Designing a helical minibinder against a YqgF/RNase H-like domain

How can a small protein cover greasy side chains when charged ones lie right beside them? This site, on a YqgF/RNase H-like domain-containing protein from the Terrabacteria group, mixes methionines, isoleucines and prolines with acidic and basic residues across helices, strands and loops. Covering a charge costs it water, which a nearby partner can repay.

Target: MNSTCIVAVDPGRAKCGVAVLSATGQVLHQDIIPTEMVGETVDMLMRQHGARSIVIGRGTAADAVMDRLIEFRERSQIITVTERNTTLLARRRYWQDHAPGCLTLLLPAGMRIPPRAVDDYAAIIIGERYLHSNGEQ

Starting binder: NIALRLIKIARKIVKKAEKILRAIYKKFKKIMKKLEKKVKEDGDDDGDEKKERIEKIREAFLIIMMPFFRILFDLEDFLDELEAALEAQ

In silico complex, binder last:
């Protein structure tokens, strides 16, 4: 019976994906931000949605993002989860939500490039993995 | 080839634009830090109200800046993927 939202972060050297998920997995917010803004942005989203936990993907940029997050929130509020295939799944998730246009369908599937960054979908996947693990307990 | 050269030039322009936006944000952070420090040092009766105003200014600036970064990130990622696809030919 945890009704508290979470904020999920896909860490990157230049940009981060962020997402707010409800306890049931509903996506309440998703965005892509410069890494320099991650601390302030996550703090803002947590206050706006009443979130008490941050879920961050493990990766090469995770340490730098963690350093920025602890300027605003306690380390005990930050949970690290393993990232496996998040980029591939983020691209797949984008196309599930956005049907390819007619011109895009003329390309082979391997050459279908999303017209935008999908780091926000990577953050959603990270949050969903965390909620799935907790939901099994 | 000519297509690859044009893509590389476009990517450099996008990266330069990102640098400018990051510098603007860095200057904004310095200004906000100075303002927060001054409010703390003054310690007057309406300090809580001033802190709330500062926080709202920060949030408004974040919201304003995000779309500009988003446009550049989308362009950069698209150009990177396109270049990789053409080089694989």

Every structure and outcome here is computed, and none rests on a binding measurement. The 89-residue binder meets the target with two helices. Each candidate is made from, and compared with, the current lead, initially the starting design.

1. What does Y25E + L62F do? Result: It is predicted to be severely damaging. Binder Tyr25, in the first helix, and Leu62, in the second, both touch target Met37 and Glu40 in the lead, but the candidate has no reliable placement. Charge repulsion at 25 or crowding at 62 could be responsible.

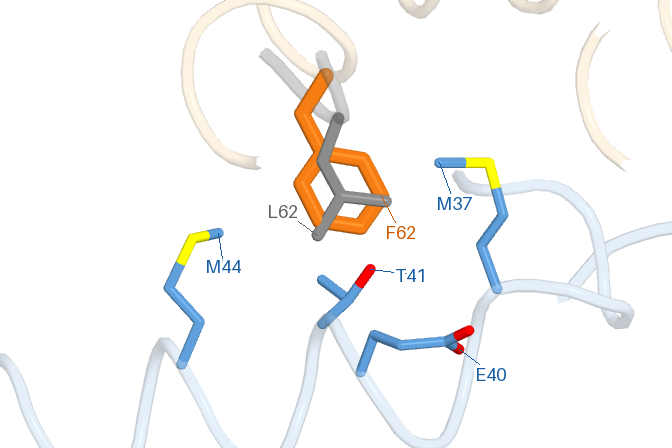
L62F beside target Met37, Glu40, Thr41 and Met44, with the old side chain gray, the new one orange and target residues blue. In every panel, a dashed line is a polar contact in that particular model; the discussion ignores those that don't recur across predictions.

2. How does Y25N + E59Q fare? Result: The prediction is damaging. Binder Asn25 still reaches target Met37 but loses the ring's contact with Glu36 and hydrogen bond to Glu40. Uncharged binder Gln59 keeps target Met44 but gives up the salt bridge to Arg47.

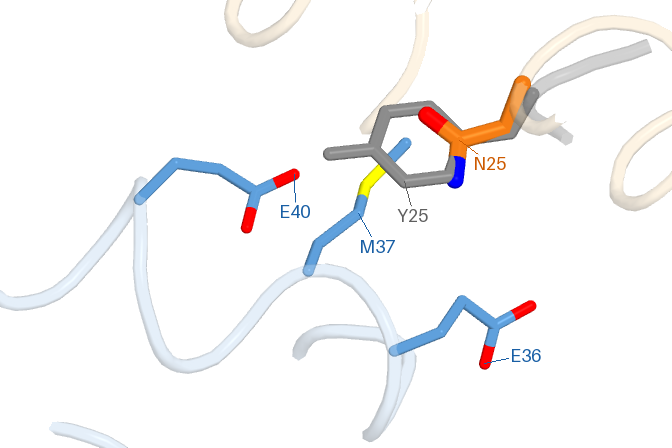
Y25N with target Glu36, Met37 and Glu40.

3. What follows from R58G + L62A + E81Q? Result: This combination is predicted to be damaging. Shortening binder residues 58 and 62 removes their contacts with target Glu40, and glycine may weaken the helix. Binder Gln81 trades a salt bridge with target Arg91 for a hydrogen bond to the Pro114 backbone.

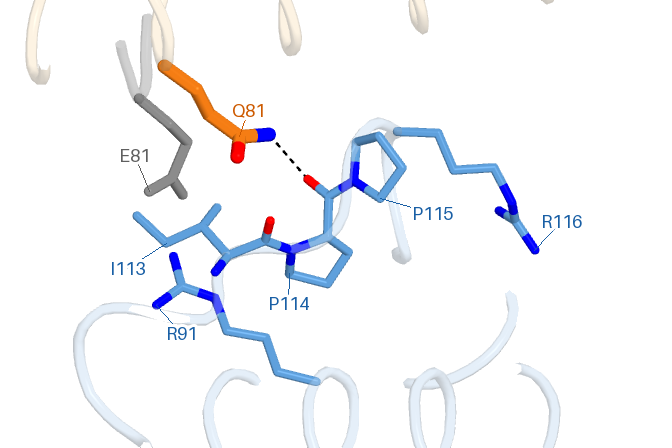
E81Q with target Arg91, Ile113, Pro114 and Pro115.

4. And Y25M + K29Y + D77V? Result: Heavily damaging, by prediction. No dependable bound arrangement emerges. The substitutions remove binder Tyr25's hydrogen bond and Lys29's salt bridge to target Glu40, along with binder Asp77's salt bridge to target Lys15; their shares cannot be separated.

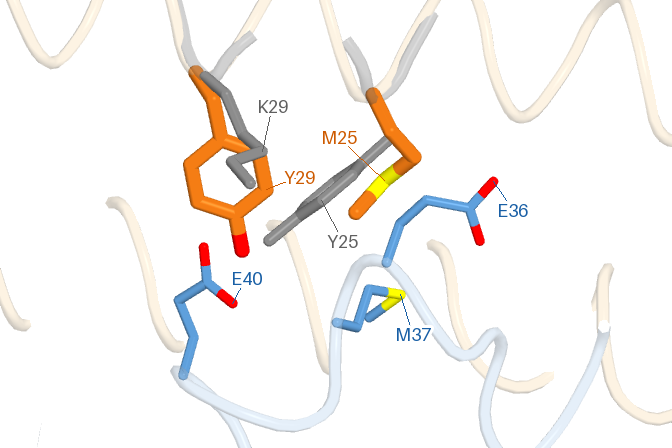
Y25M + K29Y, laid onto the earlier design's pose, with target Glu36, Met37 and Glu40.

5. What comes of Y25F + K26R? Result: The pair is predicted to be advantageous and becomes the current lead. Binder Phe25 cannot hydrogen-bond to target Glu40 but lies against it, Glu36 and Met37. Binder Arg26 forms a salt bridge with target Glu36, where lysine made no lasting contact. These gains apparently outweigh the nonpolar contacts that binder Met66 loses.

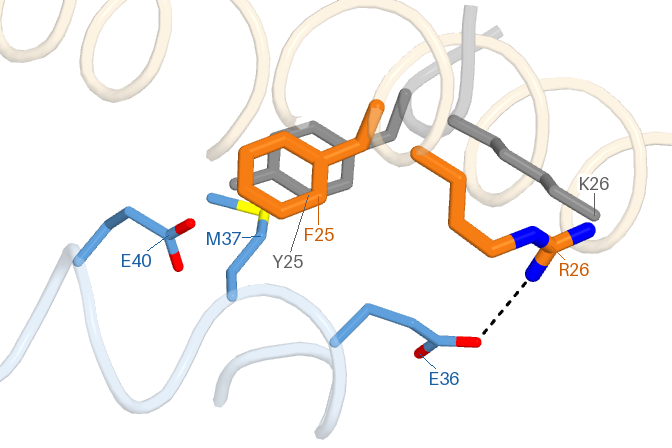
Y25F + K26R with target Glu36, Met37 and Glu40.

6. How does R22K + L62A + E81M compare? Result: It is predicted to be very damaging, and its placement is uncertain. In the lead, binder Arg22 bonds to target Glu36 and the Ala14 backbone, Leu62 covers target Met37, Glu40 and Met44, and Glu81 only grazes the target. Losing leucine's bulk is one plausible cause.

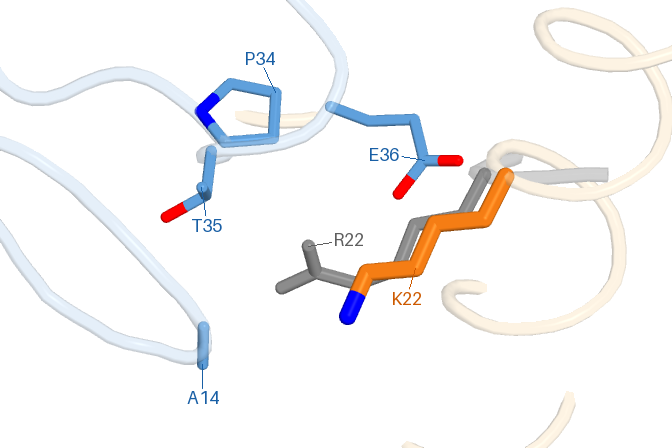
R22K with target Ala14, Pro34 and Glu36.

7. What about L62K + M66R + E81Y? Result: A strongly damaging effect is predicted. Binder Arg66 gains a salt bridge to target Asp31, and Tyr81 hydrogen-bonds to target Thr104, but Lys62 loses leucine's contact with target Met44. Placing charges beside the target's methionines may cost more than the new bonds return.

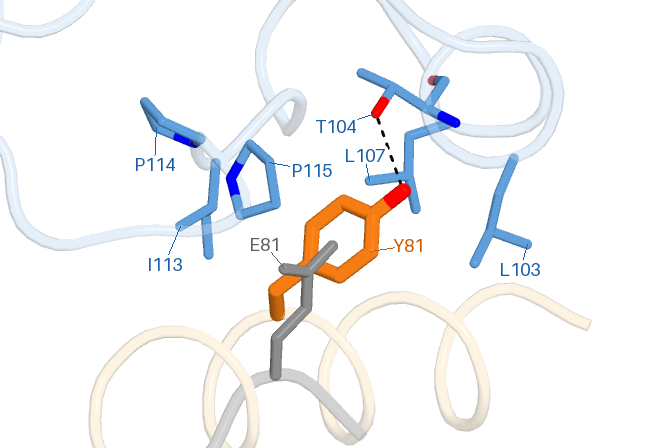
E81Y with target Leu103, Thr104 and Pro115.

8. Where does E59L + M66N lead? Result: This pair is predicted to be severely damaging. Binder Leu59 touches target Met44, as glutamate did, while Asn66 adds hydrogen bonds to target Asp31 and the Ile32 backbone. However, binder Phe25, Lys29 and Leu62 stop resting against target Glu40, suggesting a shifted fit.

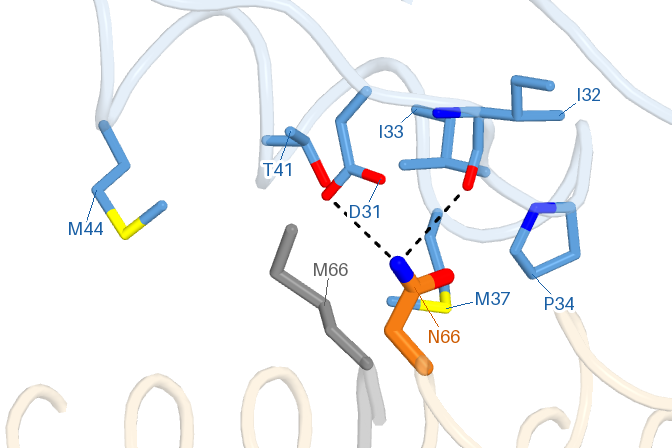
M66N with target Asp31, Ile32 and Ile33.

9. What is the effect of R22L + I63Q? Result: It is predicted to be advantageous, and both substitutions are kept. Binder Leu22 exchanges arginine's polar bonds for nonpolar contact with target Pro34, still touching Glu36. Gln63 reaches target Met44, which isoleucine did not, and binder Met66 regains target Ile33 and Thr41. Better packing is a plausible explanation.

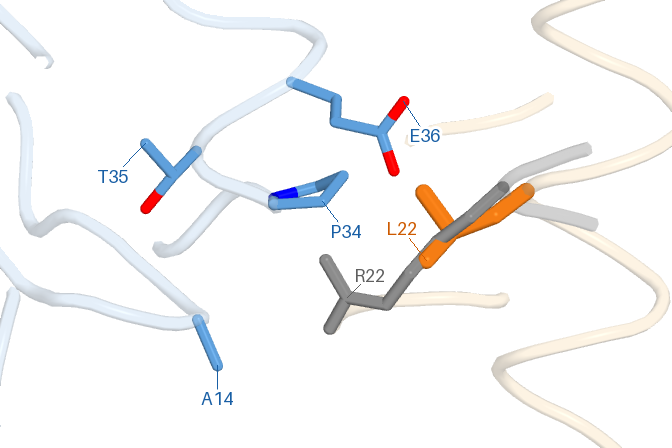
R22L with target Ala14, Pro34 and Glu36.

10. How does F25T + L82M turn out? Result: Markedly damaging is the prediction. Binder Thr25 retains target Met37 but loses Glu36 and Glu40, and binder Leu22 and Phe69 also lose nonpolar contacts. Binder position 82 hardly meets the target with either residue, so the missing ring is the likelier cause.

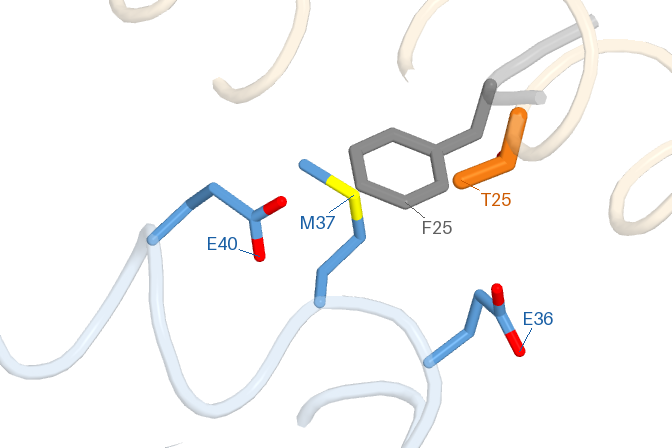
F25T with target Glu36, Met37 and Glu40.

11. What happens with R26Y + E59L + E81G? Result: Together they are predicted to be damaging. Each removes a polar link present in the current lead: binder Arg26's salt bridge to target Glu36, Glu59's hydrogen bond to target Gln48, and Glu81's salt bridge to target Arg91. Tyr26 and Leu59 offer only packing in return.

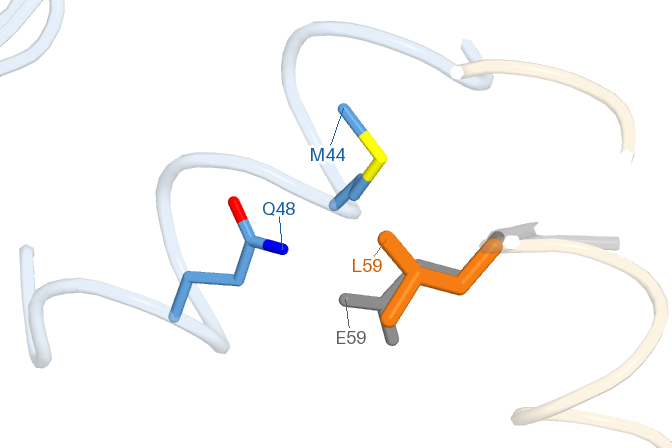
E59L with target Met44 and Gln48.

12. And L22Y + R26G? Result: The substitutions are predicted to be damaging. Binder Tyr22 touches target Pro34 and Glu36, just as leucine does, while Gly26 abandons the salt bridge to Glu36. Binder Lys29 also loses its pairing with target Glu40, perhaps because glycine loosens the first helix.

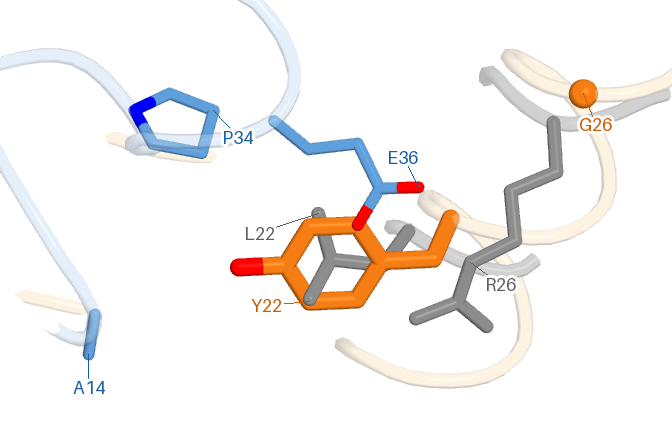
L22Y + R26G with target Ala14, Pro34 and Glu36.

13. What does R70L + F78Q bring? Result: It is predicted to be tolerated, and the lead stands. Binder Leu70 keeps target Ile32, losing salt bridges to Asp31 and Asp120 but also escaping the like charge of Arg116; these effects may cancel. Binder Gln78 lets go of target Ile113.

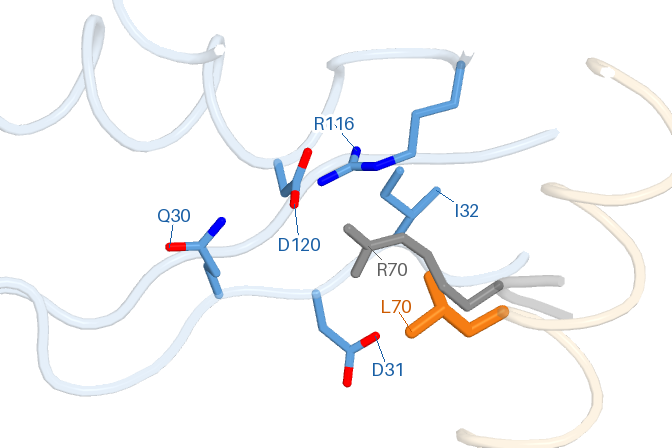
R70L with target Asp31, Ile32, Arg116 and Asp120.

14. How does E59D + D74H perform? Result: Predicted to be advantageous, this candidate takes over as lead. Binder Asp59 keeps target Met44 and swaps a hydrogen bond with Gln48 for a salt bridge with Arg47. Binder His74 rests against target Arg116 and Ala117, without aspartate's backbone hydrogen bond. Either substitution could supply the gain.

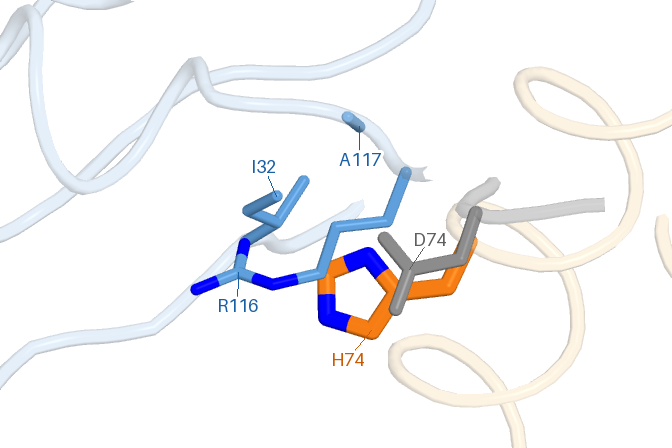
D74H with target Ile32, Arg116 and Ala117.

15. What of E55T + L82A? Result: The prediction is neutral, so neither is kept. Binder Thr55 only brushes target Arg47, against which glutamate rested, but it also removes a negative charge near target Asp43, a possible offset. Binder position 82 has no stable target contact before or after.

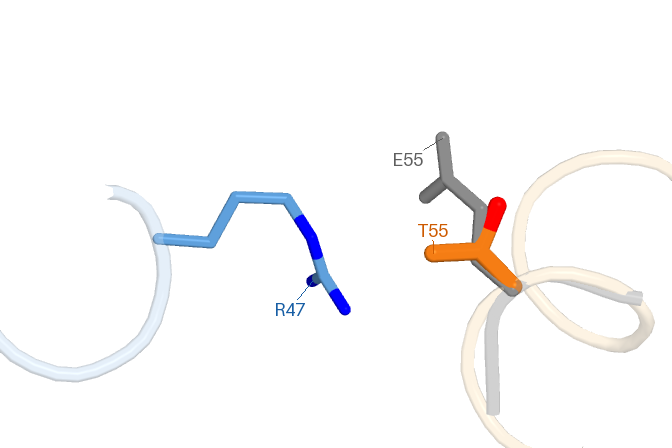
E55T with target Arg47.

16. What follows from L22Y + R26N + D77M? Result: This set is predicted to be damaging. Binder Tyr22 adds a hydrogen bond to the target Ala14 backbone, but Asn26 scarcely reaches target Glu36. Binder Met77 keeps target Arg116 and Ala117 while losing the salt bridge to Lys15. No single cause is isolated.

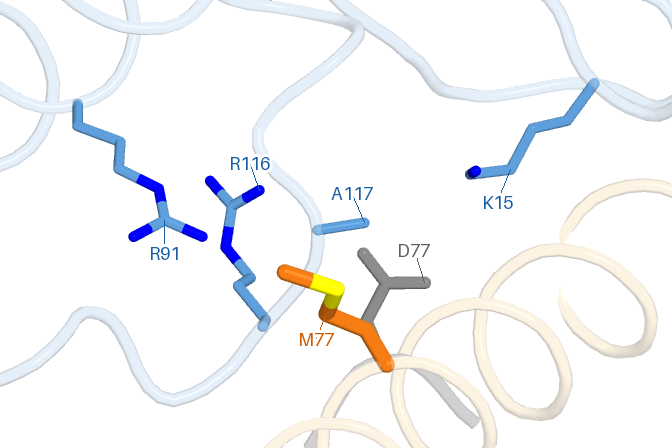
D77M with target Lys15, Arg116 and Ala117.

17. What comes of I71K + D77A + F78G? Result: The trio is predicted to be advantageous and is carried forward. Binder Ala77 keeps target Arg116 and Ala117, shedding both the Lys15 salt bridge and a like charge near Asp119. Binder positions 71 and 78 make little or no contact before or after. Smaller side chains may let the helix settle against this loop, since binder His74 gains a hydrogen bond to the target Ala117 backbone.

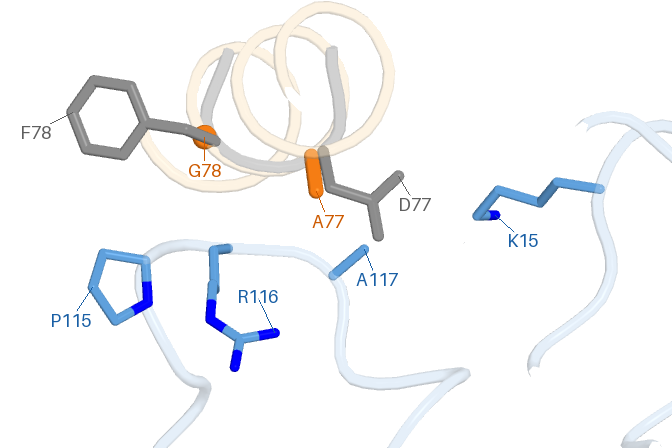
D77A + F78G with target Lys15, Pro115, Arg116 and Ala117.

18. How does E81Q + E87K fare? Result: It is predicted to be tolerated, leaving the lead unchanged. Binder Gln81 adds a hydrogen bond to the backbone of target Ile113 and touches Pro114 and Pro115, while position 87 stays clear of the target. The contacts do not explain the lack of gain.

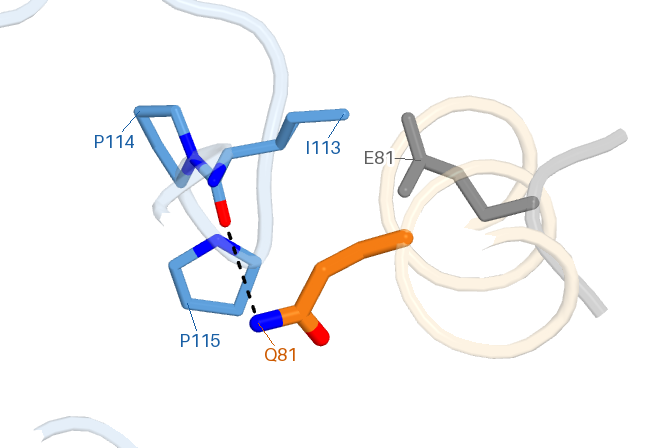
E81Q with target Ile113, Pro114 and Pro115.

19. What does F25Y + R26A do? Result: The pair is predicted to be neutral and is not adopted. Binder Tyr25 keeps target Met37 and hydrogen-bonds to Glu40, while Ala26 gives up the salt bridge to target Glu36. That bridge is thus dispensable here, perhaps because of the new hydrogen bond or because alanine suits a helix.

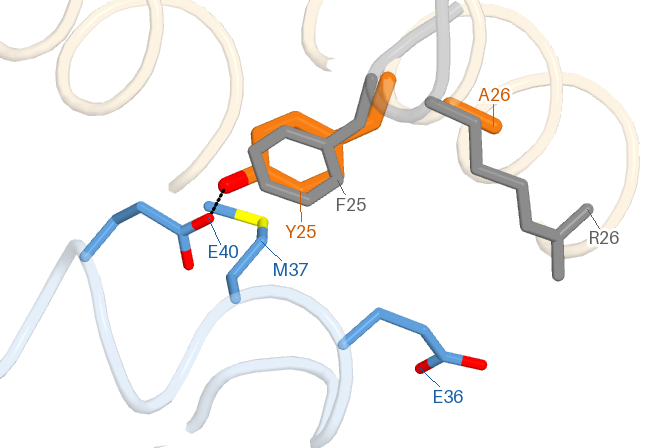
F25Y + R26A with target Glu36, Met37 and Glu40.

The best design is candidate 17, predicted to be far better than the start, with a confidently modelled interface. It carries R22L + Y25F + K26R + E59D + I63Q + I71K + D74H + D77A + F78G.

Final binder: NIALRLIKIARKIVKKAEKILLAIFRKFKKIMKKLEKKVKEDGDDDGDEKKERIEKIRDAFLQIMMPFFRKLFHLEAGLDELEAALEAQ

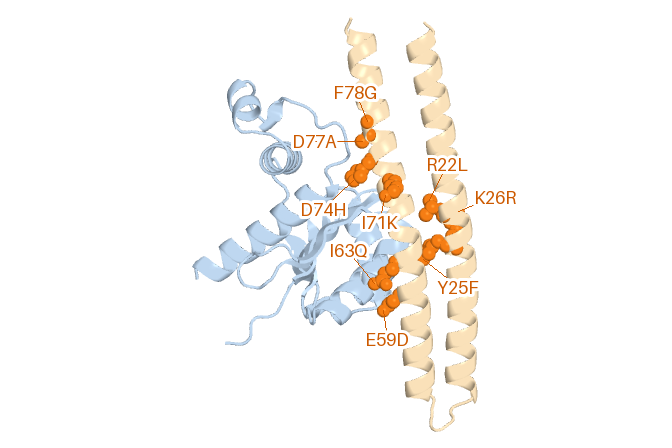
The final complex, with the target pale blue, the binder pale orange and side chains that differ from the start as orange spheres.

What does this target want? Because substitutions always come in groups, individual preferences remain inferences. The predictions favor a nonpolar center: an aromatic ring at binder position 25 over target Met37, Leu22 against target Pro34, and Leu62 and Met66 around target Met44, with Gln63 alongside. Binder Phe69 and Phe73 cover target Pro34 and its neighbors in both the starting and final designs, though neither is tested.

Around that center, the predictions favor complementary charges: binder Arg26 and Lys29 facing target Glu36 and Glu40, and Asp59 facing target Arg47. By the target's Arg116 and Ala117, they favor binder His74 with small residues at 77 and 78. Binder positions 55, 70, 81, 82 and 87 appear more permissive.

The predictions argue against removing the ring at binder position 25, replacing Leu62, putting a polar or charged residue at 66, or losing the acid at 59. Extra hydrogen bonds alone do not ensure a better predicted design.